Nanobody recognition of a Chitinophaga DUF5071 domain-containing protein

The target, a DUF5071 domain-containing protein from Chitinophaga: MKRYLPKQKLDMEAVEYLQTCNFADIRQDVPALLEWLQDLNWMVGDGIGDYLRPHVNEIKEDILPILLSDDDQWKYGIVICLLYTTTVKLDEAYLPVLQRMAADPVGEEKDWELDEWAEKILRKQV

The starting nanobody, numbered sequentially along its chain: QVQLVESGGGLVQAGDSLRLSCAASGLVFSLREMGWFRQAPGREREFVASIIIRYGITYGTDSVKGRFAISRDNAKNTMYLQMNSLKPEDTAVYYCAAATRLRPRGEFDYWGQGTQVTVSS

All structures and binding effects described here are computed predictions, and none has been measured.

1. Once G106H is in the sequence, predicted affinity is much higher. The starting nanobody has no reliable placement on the target, whereas this candidate docks with its CDR3 histidine lying against the target's E113 and hydrogen bonding to it. Histidine offers the carboxylate a donor that glycine's side chain cannot, and it may also make the loop less flexible. This candidate becomes the template, the best design so far, on which further mutations are made.

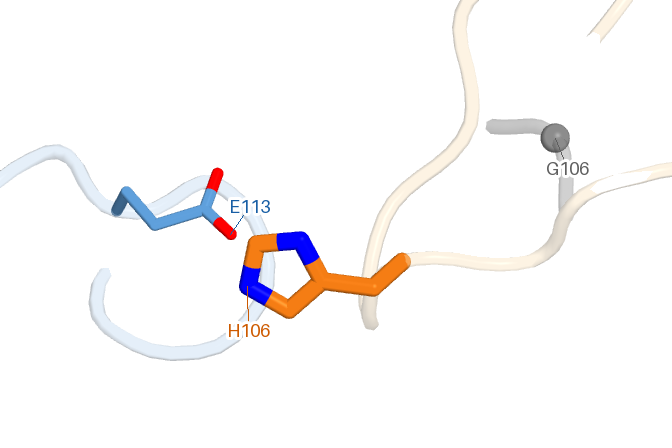
G106H beside the target's E113, with the old binder laid onto the new pose, the old residue in gray, the new in orange and the target in blue. Only one of the repeated predictions is pictured each time, with dashes for its possible hydrogen bonds; the text follows the consensus of the predictions, so the two can differ.

2. Modelling T58N+P104K+E107K suggests better binding to the target. In CDR3, P104 rests on the target's D111 and W112. Lysine keeps both contacts and forms a salt bridge with the target's E108, which the binder's R105 relinquishes. Position 58 in CDR2 retains its backbone hydrogen bond to the target's K120, position 107 makes no lasting contact either way, and the framework's K65 comes near the target's like-charged R123. A more positive CDR3 plausibly suits this acidic patch, though no single mutation can be credited. All three enter the template.

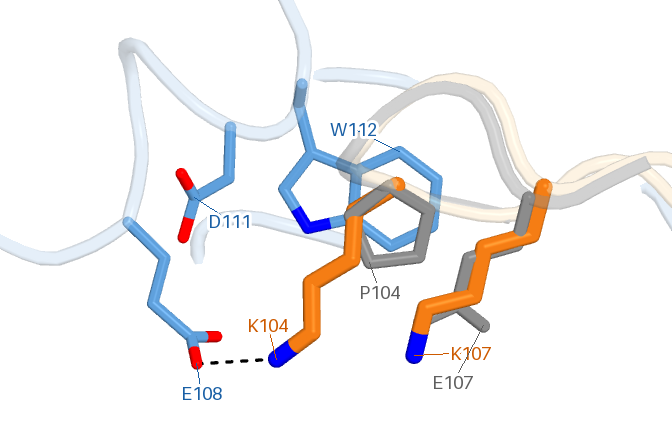
P104K and E107K, with the target's E108, D111 and W112.

3. For I52K+Y55K+L102S, the predicted binding outlook is strongly negative. The candidate has no dependable pose. In the template, I52 of CDR2 touches the target's I80, while Y55 lies across I80, C81 and T85 and hydrogen bonds to D46. L102 of CDR3 covers the target's L40 and Y76. Two charged side chains and a small polar one are probably poor partners for these largely nonpolar surfaces. The template is unchanged.

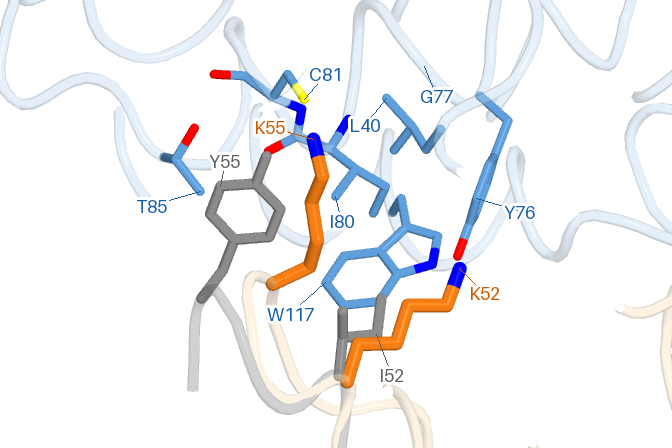
Y55K and I52K laid onto the earlier design's pose, with target residues including Y76, I80, C81 and T85.

4. The model suggests that R101N has little effect on recognition of the target. This CDR3 arginine forms a salt bridge with the target's D39 and leans on N41, and asparagine keeps only the N41 contact. The bridge therefore seems dispensable, perhaps because water competes well for both charges. The template keeps R101.

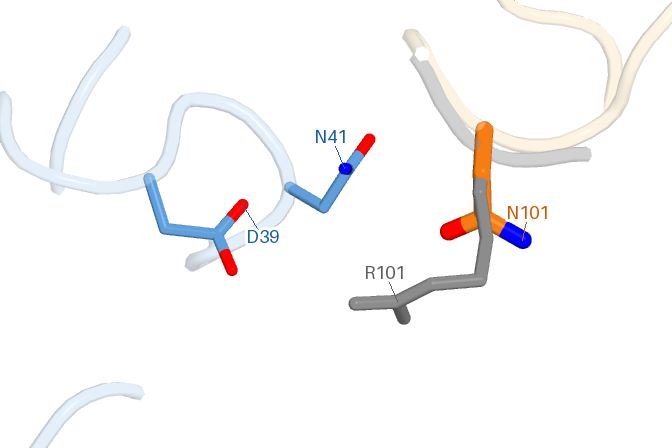
R101N, with the target's D39 and N41.

5. With L102Y+H106R in place, expected affinity is about the same. Tyrosine preserves leucine's contacts with the target's L40 and Y76 and its backbone hydrogen bond to N41, and also packs against N41. Arginine still touches the target's E113 but lacks histidine's hydrogen bond. In CDR2, Y59 gains contact with the target's K120, while I52 and I57 leave I80 and N58 loses its bond to K120. Gains and losses may cancel, and neither mutation is kept.

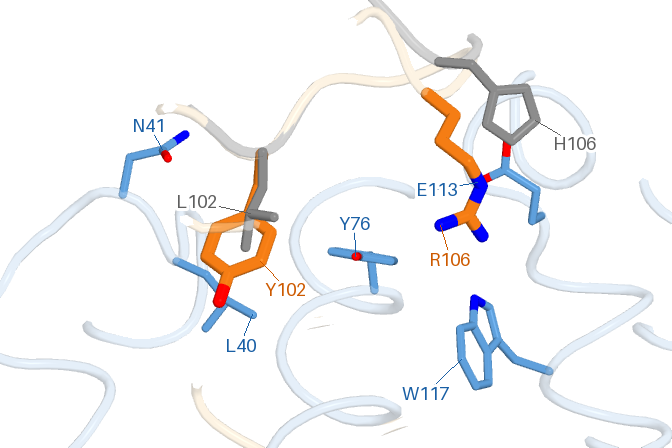
L102Y and H106R, with the target's L40, N41, Y76, E113 and W117.

6. Modelling N58T+R105P+H106G suggests far poorer binding, and no credible pose remains. The template's R105 holds the target's D111 through packing, a salt bridge and a hydrogen bond between the two backbones. Proline has neither the charge nor a backbone NH, and it restricts the loop's shape. H106G also undoes the mutation that first produced a pose, so the two CDR3 changes are likelier causes than the return to T58. The template stands.

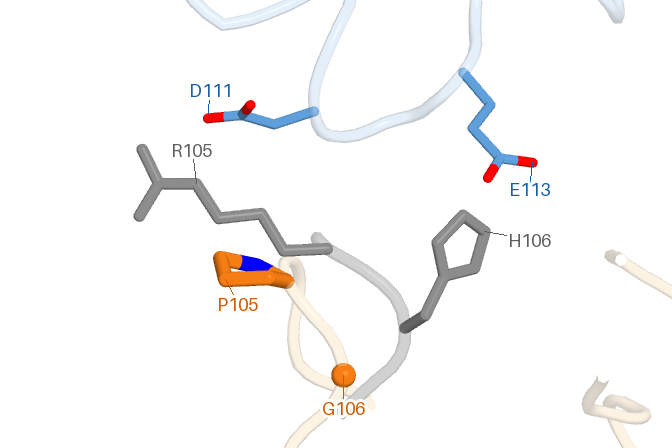
R105P and H106G, with the target's D111 and E113.

7. The computed binding outlook for R54E+Y55N is strongly negative. R54 in CDR2 forms salt bridges with the target's D46 and D50, whereas glutamate puts a negative charge beside D46. N55 only grazes the target's D46 and I80, giving up the tyrosine's hydrogen bond and broad packing. The binder's I52 also loses the target's I80, and N58 its bond to K120. Repulsion and lost surface probably both contribute, and the candidate is set aside.

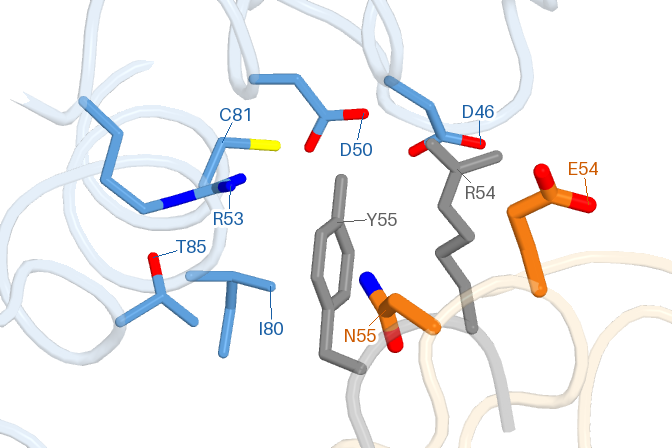
Y55N and R54E, with the target's D46, D50, R53, I80, C81 and T85.

8. The model suggests that I57V+K104R+R105K hinders recognition of the target. In CDR2, I57 spans the target's I80, Y84, T85 and W117, but the shorter valine reaches only Y84 and W117. The CDR3 exchanges preserve their contacts, R104 adds a salt bridge to the target's D111, and the binder's K65 moves away from the target's R123. Reduced packing at 57 is thus the most visible explanation, although it is not tested alone. None of the three is kept.

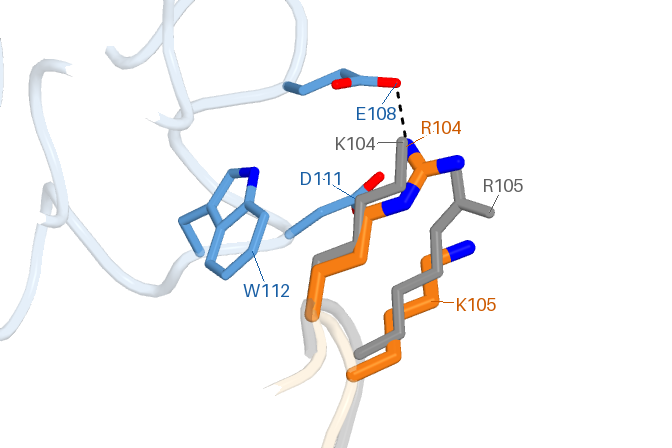
K104R and R105K, with the target's E108, D111 and W112.

9. Once K104V+R105K+H106T is introduced, predicted affinity is much lower, and the candidate cannot be placed with confidence. Valine cannot form the salt bridge to the target's E108, and threonine may be too short to reach E113. Yet candidate 1 docks without a charge at 104, and candidate 8 docks with K105. Suspicion therefore falls on T106, or on the strain of two β-branched residues in one loop. The template is retained.

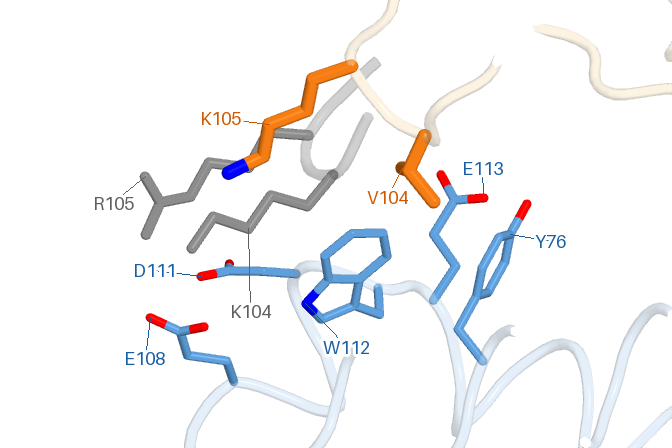
K104V and R105K, with the target's Y76, E108, D111, W112 and E113.

10. Modelling R54Y+N58D suggests better binding to the target. Tyrosine gives up arginine's salt bridges but packs against the target's D46 and D50 and hydrogen bonds to D50. D58 keeps the backbone bond to the target's K120, and its negative charge may suit that lysine's surroundings, although no salt bridge appears. Either mutation could supply the gain, and both enter the template.

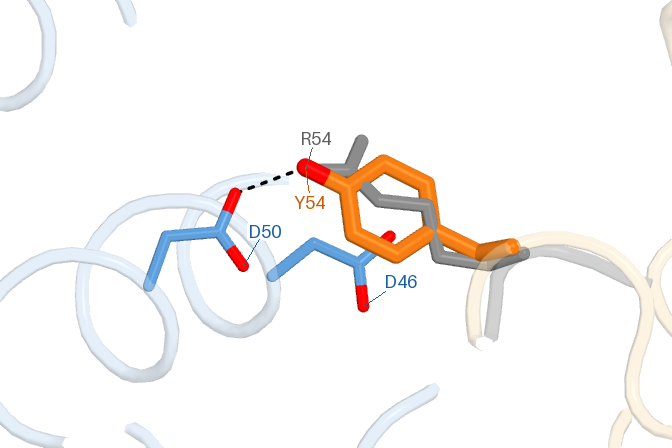
R54Y, with the target's D46 and D50.

11. For Y59N, the predicted binding outlook is roughly neutral. This CDR2 tyrosine rests on the target's E113 and W117. Asparagine still touches W117 and exchanges the packing on E113 for a hydrogen bond, apparently an even trade. Y59 stays in the template.

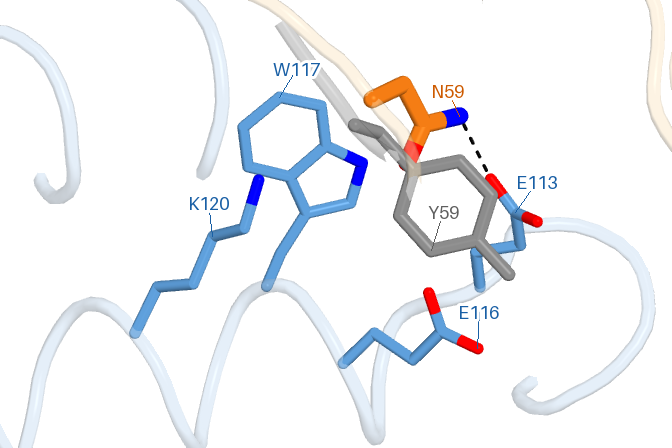
Y59N, with the target's E113, E116, W117 and K120.

12. The model suggests that I52Y+Y54R greatly hinders recognition of the target. The contacts do not explain this. I52 now only brushes the target's Y76, I80 and W117, whereas tyrosine hydrogen bonds to Y76 and packs on the other two. R54 recovers its salt bridges to the target's D46 and D50. The binder's Y59 also gains a hydrogen bond to the target's E116, and its D62 pairs with K120 and R123. Since earlier templates accommodate R54, a costly fit of the bulky Y52 is one possibility. Neither mutation is adopted.

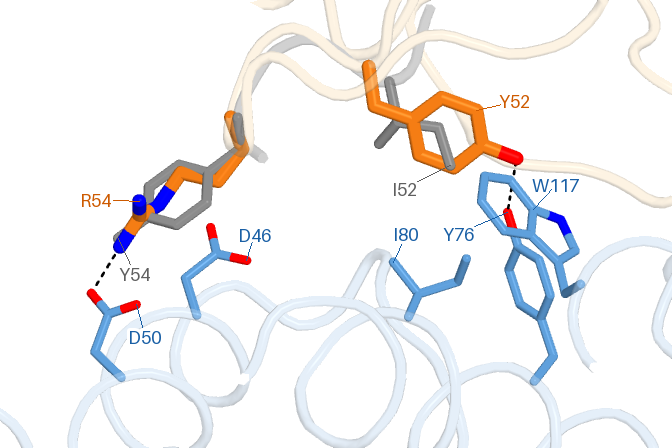
Y54R and I52Y, with the target's D46, D50, Y76, I80 and W117.

13. With L102I+R103L+H106N in CDR3, expected affinity is lower. Isoleucine reproduces leucine's contacts with the target's L40, N41 and Y76, and position 103 scarcely meets the target's W112 before or after. N106 hydrogen bonds to the target's E113 but no longer packs against it. Losing the histidine ring may matter, as may removing a positive charge near the acidic patch. The template is unchanged.

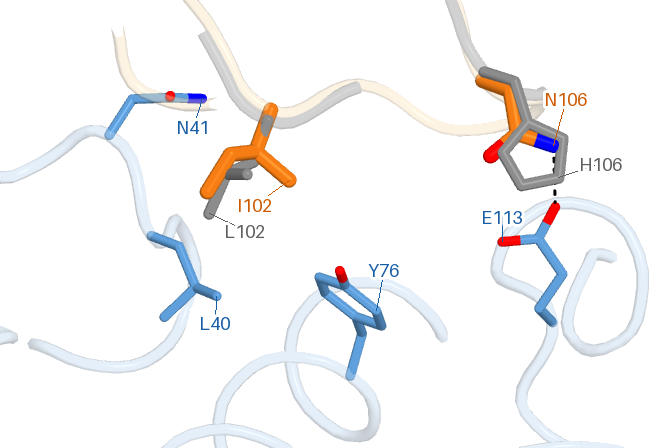
L102I and H106N, with the target's L40, N41, Y76 and E113.

14. Modelling Y59R+R101K+L102P suggests far poorer binding to the target. R59 keeps contact with the target's W117 and forms a salt bridge with E113, and K101 touches N41 as the template's arginine does. P102, however, loses the target's Y76 and the backbone hydrogen bond to N41, consistent with proline's lack of an NH. The binder's I57 also leaves the target's I80, and K104 no longer packs on E108. The proline is the likeliest cause, and the candidate is dropped.

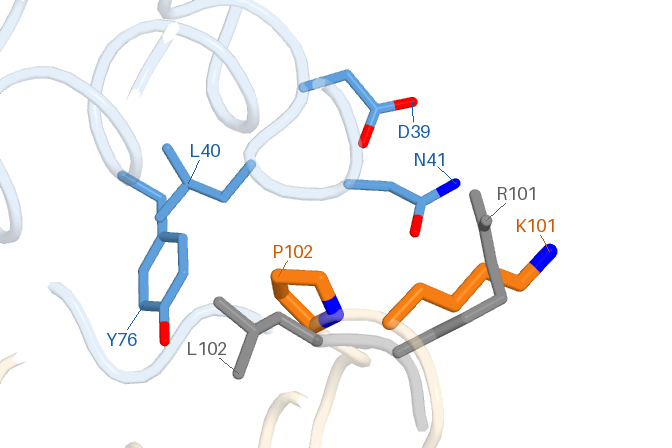
L102P and R101K, with the target's D39, L40, N41 and Y76.

15. The computed binding outlook for Y59F is roughly neutral. Phenylalanine keeps the packing on the target's E113 and W117 and also touches E116. The tyrosine hydroxyl evidently adds little, in keeping with this position's tolerance of asparagine. The template keeps Y59.

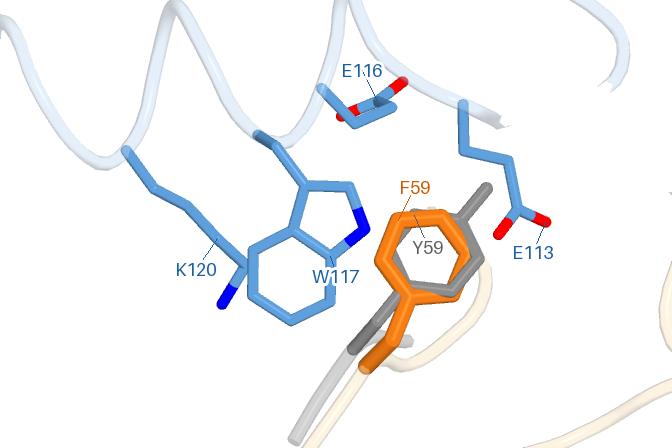
Y59F, with the target's E113, E116, W117 and K120.

The best design overall is candidate 10, which has a confidently modelled interface and is predicted to bind far better than the starting nanobody. It carries R54Y+T58D+P104K+G106H+E107K: QVQLVESGGGLVQAGDSLRLSCAASGLVFSLREMGWFRQAPGREREFVASIIIYYGIDYGTDSVKGRFAISRDNAKNTMYLQMNSLKPEDTAVYYCAAATRLRKRHKFDYWGQGTQVTVSS

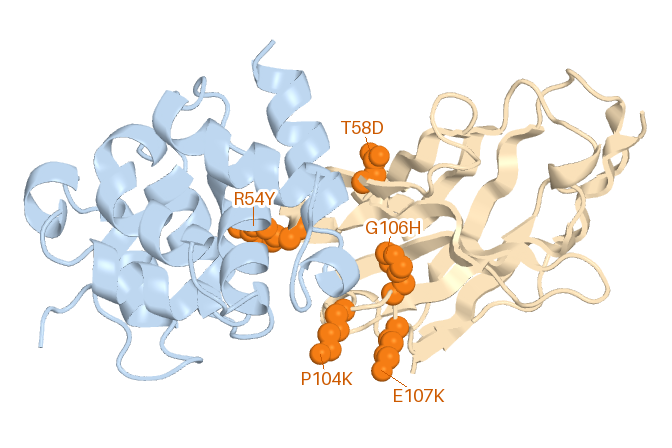
The final complex, with the target in pale blue, the binder in pale orange and side chains that differ from the start as orange spheres.

The predictions favor a CDR3 that meets the target's acidic patch with positive charges and hydrogen bond donors. H106, which both packs on and bonds to the target's E113, is the only mutation shown to help by itself. K104 pairs with the target's E108, R105 grips D111 by side chain and backbone, and L102 covers L40 and Y76 while its backbone bonds to N41.

In CDR2, they favor large, mostly nonpolar side chains, with Y55 and I57 over the target's I80, C81, Y84, T85 and W117. Y54 faces the target's D46 and D50, aided by a salt bridge from R32 of CDR1 to D46, and the backbone of D58 meets the target's K120. Binder positions 59 and 101 tolerate some substitution.

The changes to avoid, though tested mostly in combination, are proline at 102 or 105, a small residue at 106, an acid at 54, lysine or tyrosine at 52, and loss of packing at 55 or 57. Additional salt bridges alone do not ensure better predicted binding.